User: The target is a periplasmic heavy metal sensor from candidate division TA06 bacterium DG_78, possibly just one domain of it.

Target: MTEKKEYGKGGKTMKTIVLLVLMSMAFSQSFDESDPREIIEQVKIYQITKKLGLTSEQAMQFFPKLNELREIDKDFRQKKLDALHELRNLMNSGASDKEMQKVIDEYEEAWYKKNEDQRKKFHEMRNILTPVQQGKYLIFLDEFEAEIRALIQEIKKQR

Starting minibinder: MSFFFDWDDLIDELIDAVEEEVEEALKESDSSSDDDDDEIAALVVFLLIPYIIKIFNRLDKRPF

Backbone model:
């Protein structure tokens, strides 16, 4: 009965197998094959659950809201791209100050709306977590960003 | 100071870096007939796996 659990404590092979199985299950459950963003999202979900020690009930409430938070940003990012494209078109056509101002005003309003919606959504997410879990979440966000940036630099150096 | 973290731009930067690696590899192999966007996306996914494992291991080493 007393088998050693050393494979689970930090063995790279066991964590690699778990990660590959999770990715394979994501591909099997999703029709969005070959979507590298979804793979990264699954890793993020796993790491948040583990680092915060989320209960199943917390996870079932937290991750849909995290996805909504991501969608708010995705929607604004599209509006930003559209606004920048329109501004370039207006500059190339010699548009009036009024036409430029209209696009800029709409962009500013969209930016304000995005920030309001994100703040409200994040507050809803906090209500699911204990204060300690909220702190762990903020630390995790910083650490995950740092590791992604480090990886990007490593990839660029290999070239 | 924002309580909202926007990872989509950062994740796009990572994916772009890997995609550039894939495109460079295909260019060096002279496989221009296989420039289907679906094929490139699949290669990006496969090349992401070792990098994702690296991130996974590095995050596990952090105390929090």

What is the site like?

Expert: It is mostly helical. The binder's two helices lie against hydrophobic target residues including P36, I40, V43, F144, I148, L151, I152 and I155. Around these sit the target's basic R37, R70 and R77 and acidic E143, E147 and E154. All structures and outcomes here are computed, not measured.

User: Should the binder's I55L variant, in helix 2, bind worse than the starting design?

Expert: No, it should bind better, and it becomes the incumbent, the best design so far. Isoleucine touches target F144 and L151; leucine keeps both and adds V43, E147 and I148. Branching farther from the backbone probably lets it fill this largely hydrophobic patch more fully.

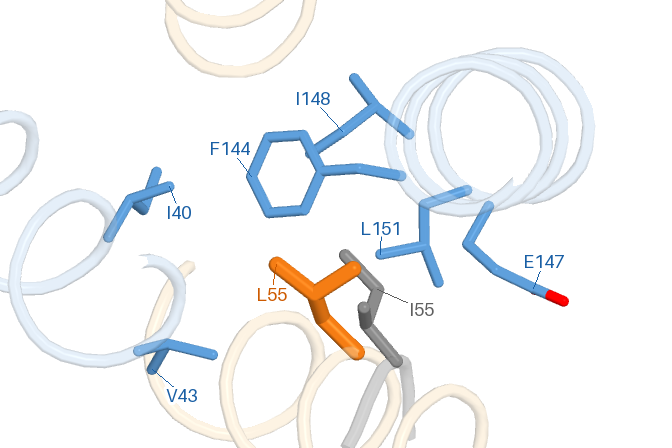
I55L among target V43, F144, I148 and L151, with the old side chain gray, the new one orange and target residues blue. Only one of the repeated predictions is pictured each time, with dashes for its possible hydrogen bonds; some don't hold up in repeat predictions, and the text doesn't count them.

User: Is binding impaired by L10F, E13H, L14K and D60W together?

Expert: Yes, severely in the prediction, with no reliable placement of the binder. In the incumbent, L10 touches target E145 and R149, E13 and D60 form salt bridges, and L14 rests on target I148, L151 and I152. Putting lysine's charge on that hydrophobic surface is a plausible cause, though it is not isolated.

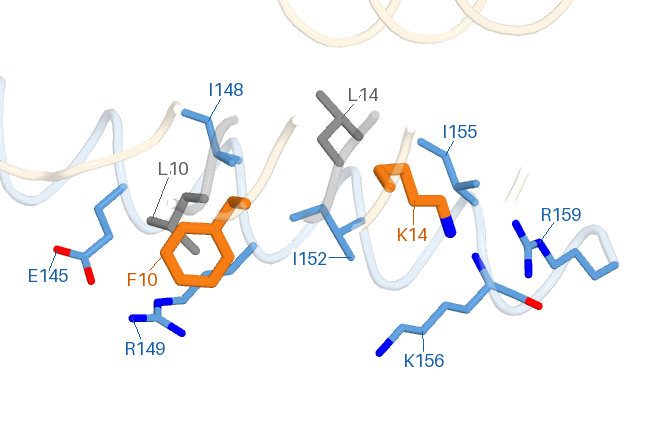
L14K and L10F near target E145, I148, R149 and I152.

User: Does L43I, in helix 2, favour binding or disfavour it?

Expert: Neither, the prediction suggests, so the incumbent stays. Neither side chain makes lasting contact with the target.

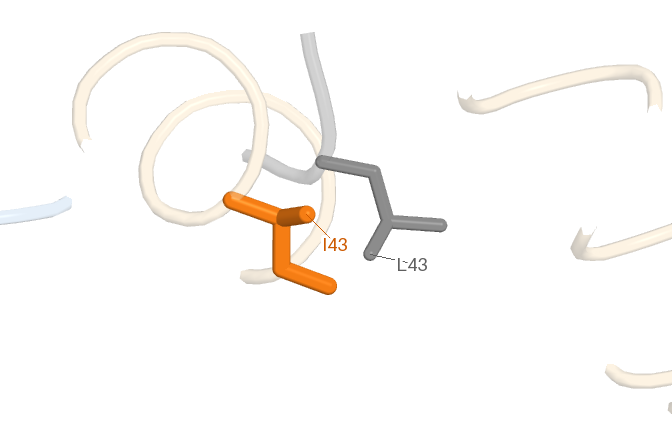
L43I, with no target residue near enough to draw.

User: Should I15L, in helix 1, bind worse than the incumbent?

Expert: No, it should bind about the same, and it is not kept. Leucine retains target P36 and loses R37, a contact that seems dispensable here.

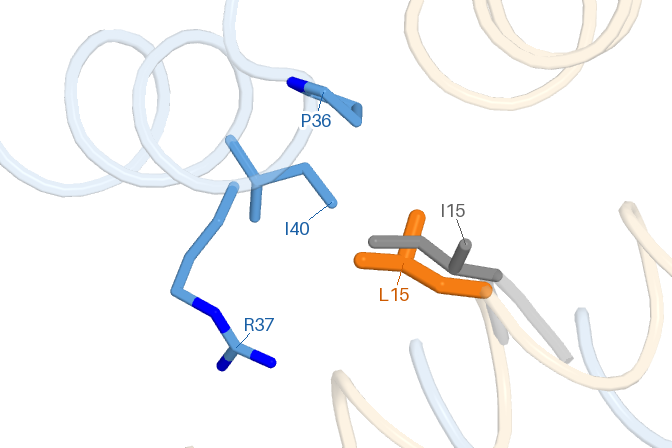
I15L beside target P36, R37 and I40.

User: Is binding impaired by F4S and F5G, in the N-terminal loop, with L55Y?

Expert: Yes, predicted binding is far worse and the binder shifts. S4 gives up target F122 and hydrogen bonds to D73, while G5 loses target D73 and Q118. Y55 leaves target V43, F144 and I148, touching E147, A150 and L151. Tyrosine may be too bulky for leucine's niche, but the lost loop rings could also matter.

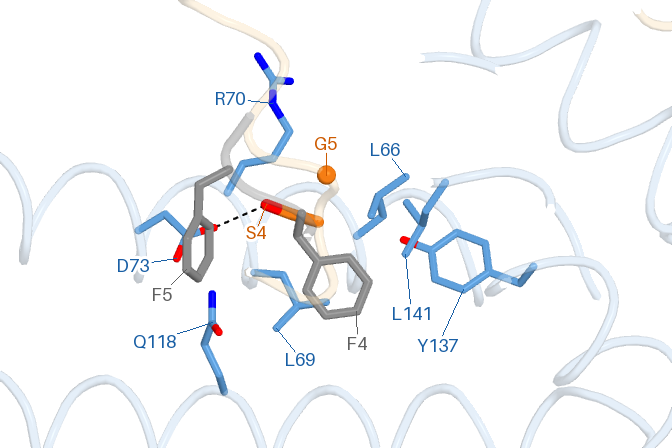
F4S and F5G near target L69, R70, D73 and Q118.

User: Does E13L, in helix 1, favour binding or disfavour it?

Expert: Neither, in the model, so it is dropped. Glutamate packs against target I152 and pairs with K156, whereas leucine only grazes I152. That salt bridge apparently contributes little.

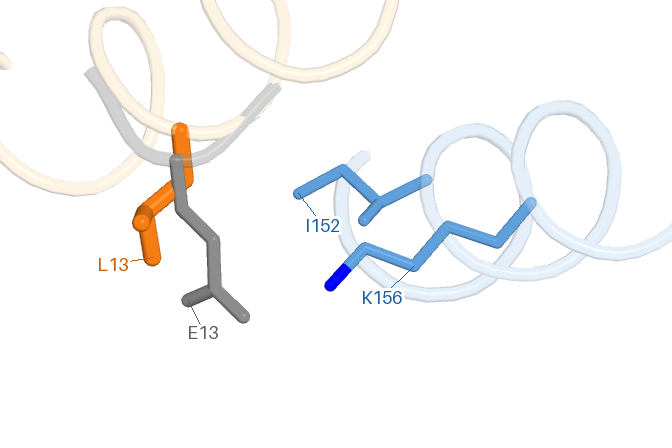
E13L beside target I152 and K156.

User: Should L14F bind worse than the incumbent?

Expert: No, about the same is expected, and leucine stays. The ring keeps target I148, L151 and I152 and adds I40 and I155. There seems to be room for a larger hydrophobe, but extra contacts bring no clear gain.

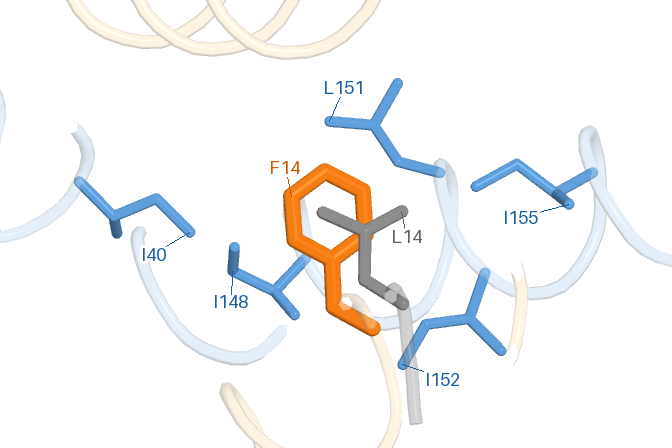
L14F among target I40, I148, L151, I152 and I155.

User: Is binding impaired by D9Q, in helix 1?

Expert: No, predicted binding is preserved, and the incumbent stands. A salt bridge to target R77 becomes simple packing, so this charge appears optional.

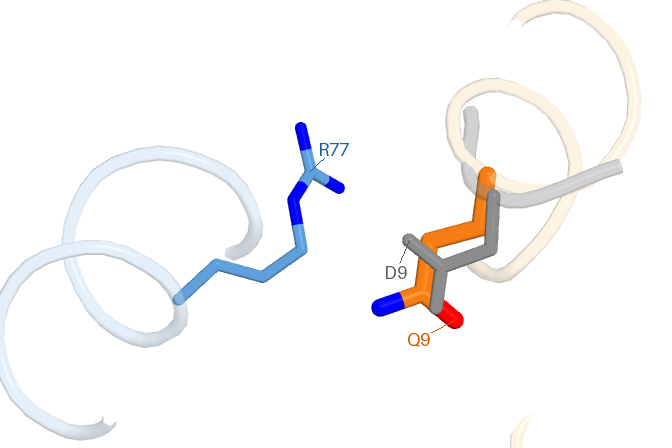
D9Q beside target R77.

User: Do E21L, L43I and P50Q favour binding or disfavour it?

Expert: They favour it in the prediction, and all enter the new incumbent. At the end of helix 1, L21 keeps glutamate's contact with target I155 and adds Q158; a nonpolar side chain plausibly suits that isoleucine better. In helix 2, I43 still makes no steady contact, and Q50 brushes target A26 where proline had no lasting partner. Removing proline may also steady the helix. L43I changes little alone, but the other two cannot be separated.

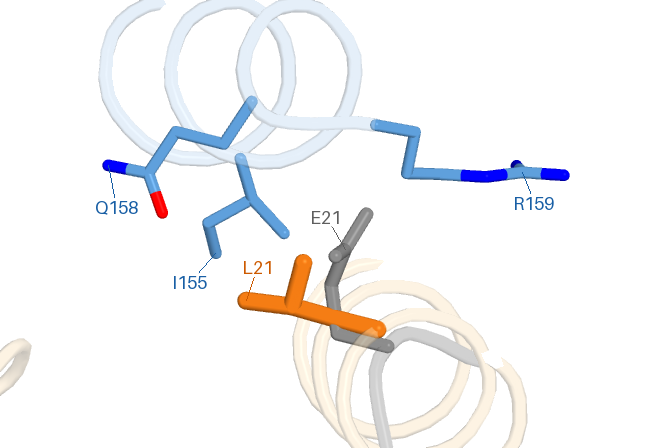
E21L beside target I155, Q158 and R159.

User: Should the variant with W7F, D38K, E39Q and D60N bind worse than the incumbent?

Expert: No, it should bind better, and it takes over. In helix 1, F7 keeps tryptophan's contacts with target L141, F144 and E145 and adds K44, so the smaller ring may fit more comfortably. N60 trades salt bridges with target K15 and K50 for a hydrogen bond to Q47. Binder positions 38 and 39 have no steady contacts before or after. No single substitution can be credited.

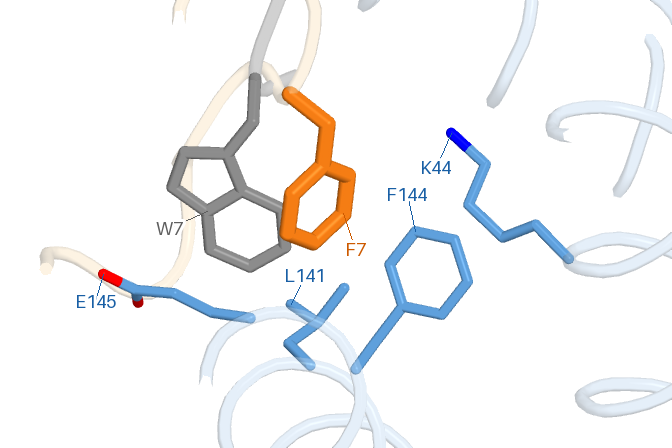
W7F among target K44, L141, F144 and E145.

User: Is binding impaired by F46E, Y51F and R62E?

Expert: Yes, it is predicted to weaken, so they are dropped. In the C-terminal loop, R62 pairs with target E143 and E147; glutamate puts a negative charge beside both, making repulsion a likely contributor. In helix 2, F51 loses the hydrogen bond to target Q158, while E46 keeps target F31, touches V21 and hydrogen bonds to S24.

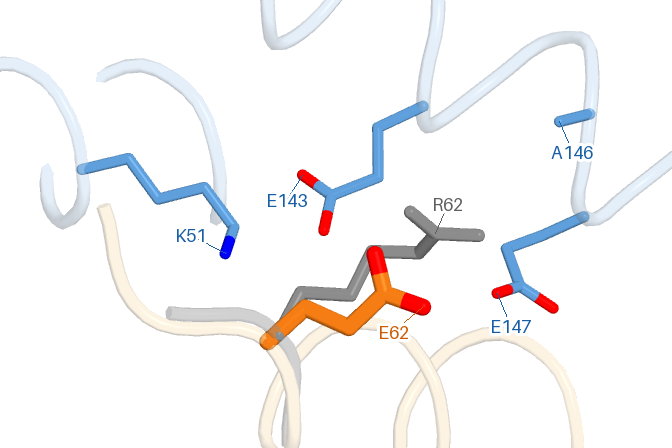
R62E near target K51, E143 and E147.

User: Do D8E, V45A, K54R and F64I favour binding or disfavour it?

Expert: Neither, as modelled, and the incumbent remains. E8 adds a salt bridge to target R37 alongside R70, and R54 gains one to target E154. Meanwhile A45 loses target P36, and the terminal I64 keeps target K136 but loses K51, I139 and F140. Gains and losses may cancel, or all be small.

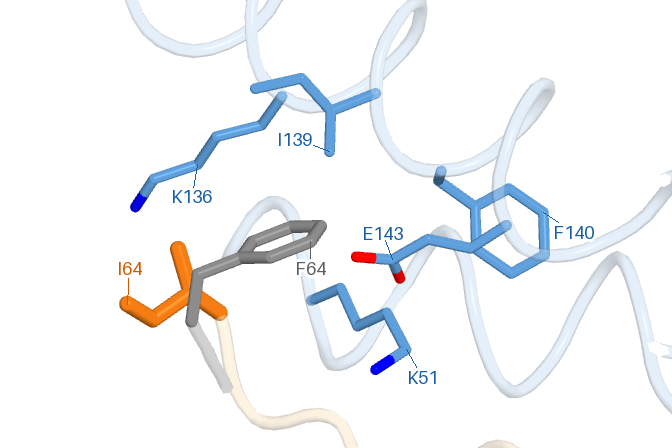
F64I near target K51, K136, I139 and F140.

User: Should the variant with D9E, L14E, Y51M and L59Y bind worse than the incumbent?

Expert: Yes, far worse is predicted, and no dependable bound arrangement emerges. D9E retains the charge facing target R77, but L14E puts a charge where leucine meets target I148 and I152. Y51M removes a ring from target L151 and I155, and L59Y adds bulk beside target Q47, F144 and E147. The charge at 14 is again a suspect, without proof.

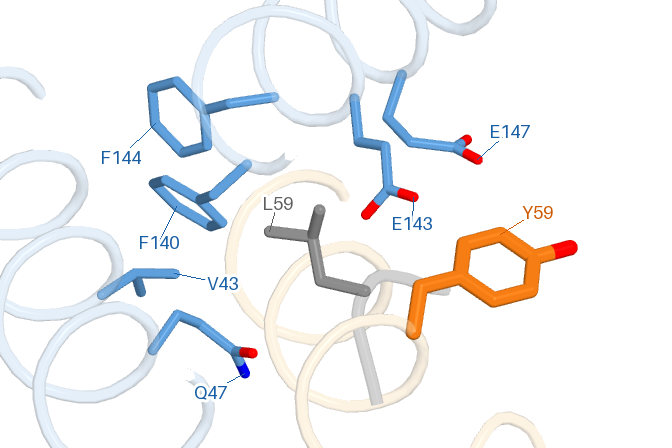
L59Y near target Q47, F144 and E147, with the variant laid onto the incumbent's pose.

User: Is binding impaired by D6P, L14M, A25P and L48F?

Expert: Yes, in the prediction, so the incumbent holds. P6 leaves target D73 for K44 and R70. M14 loses target I148 but gains L151 and I155, and F48 adds target I40 to P36. These contacts do not clearly explain the decline. Position 25 makes no steady contact, though proline there could disturb helix 1.

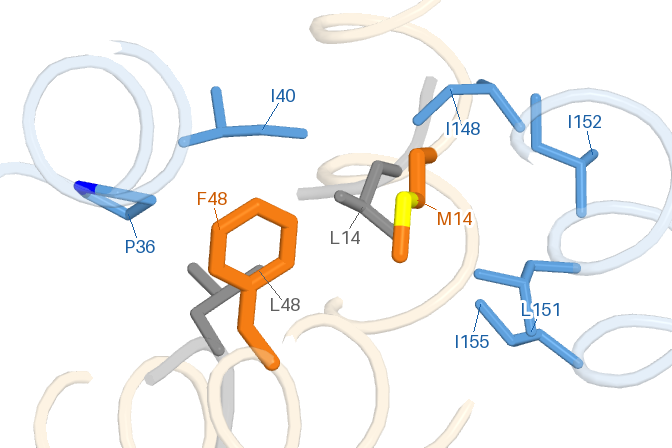
L14M and L48F near target P36, I40, I148, L151, I152 and I155.

User: Do D9S, I11S and I52L favour binding or disfavour it?

Expert: They disfavour it in the model, with a shifted pose, and are not kept. S9 loses the salt bridge to target R77, and S11 keeps target I40 but loses R37. In helix 2, L52 exchanges target P36 and I39 for V43, retaining I40. Since D9Q is tolerated, altered packing at 11 or 52 seems a likelier cause than the lost charge.

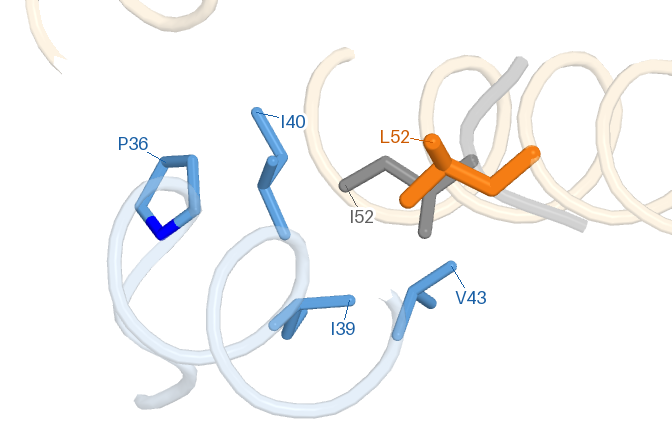
I52L among target P36, I39, I40 and V43.

User: Should the variant with D8Y, D35V, F46A and F64Q bind worse than the incumbent?

Expert: No, it should be comparable, and the incumbent stays. Y8 swaps the salt bridge to target R70 for packing against R37 and R77. Position 35 remains without steady contacts, A46 still touches target F31, and Q64 only skims target K50 and K51. The rings at 46 and 64 appear dispensable in this combination.

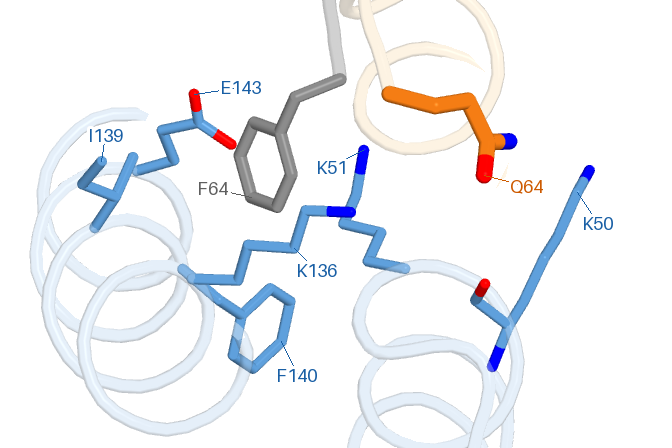
F64Q near target K50, K51, K136, I139 and F140.

User: Is binding impaired by F3N, F4G, D6S and Y51F?

Expert: No, it is predicted to hold, and nothing is carried forward. The loop's rings no longer cover target F122 and L138, but N3 and S6 hydrogen bond to target D73, and aspartate's like charge beside it is gone. F51 keeps target L151 and I155 while losing the bond to Q158. This tolerance hints that the earlier decline involving Y51F owes more to R62E or F46E.

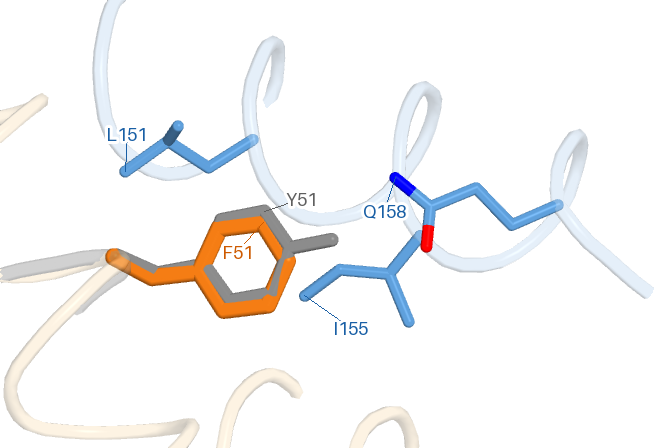
Y51F beside target L151, I155 and Q158.

User: Which design is best overall?

Expert: The incumbent carrying W7F, E21L, D38K, E39Q, L43I, P50Q, I55L and D60N. It is predicted to bind far better than the start, with a confidently modelled interface.

Final sequence: MSFFFDFDDLIDELIDAVEELVEEALKESDSSSDDDDKQIAAIVVFLLIQYIIKLFNRLNKRPF

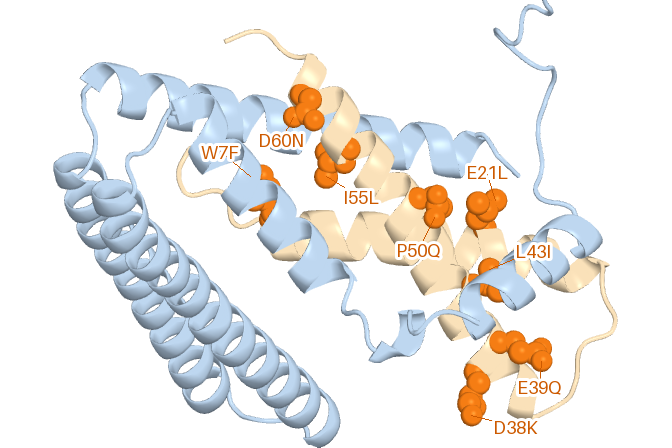
The final complex, with the target pale blue, the binder pale orange and side chains that differ from the start as orange spheres.

User: What does this target want from a binder?

Expert: The predictions favour well-fitted hydrophobic side chains on both helices. The clearest case is leucine at 55, against target F144 and I148. They also favour leucine or phenylalanine at 14 against target I148 and I152, and retaining I11 and I52 around target I40, a ring at 51 on target L151 and I155, and L59 beside target F144. F7, L21, Q50 and N60 belong to improved variants, though only in combinations.

At the edges, the predictions favour keeping R62 opposite target E143 and E147, while the salt bridges from 8, 9 and 13 and the rings at 3, 4 and 64 look replaceable. They argue against charge at 14, tyrosine at 55 or 59, an acid at 62, serine at 11 and proline at 25, with each warning inferred from variants carrying several substitutions.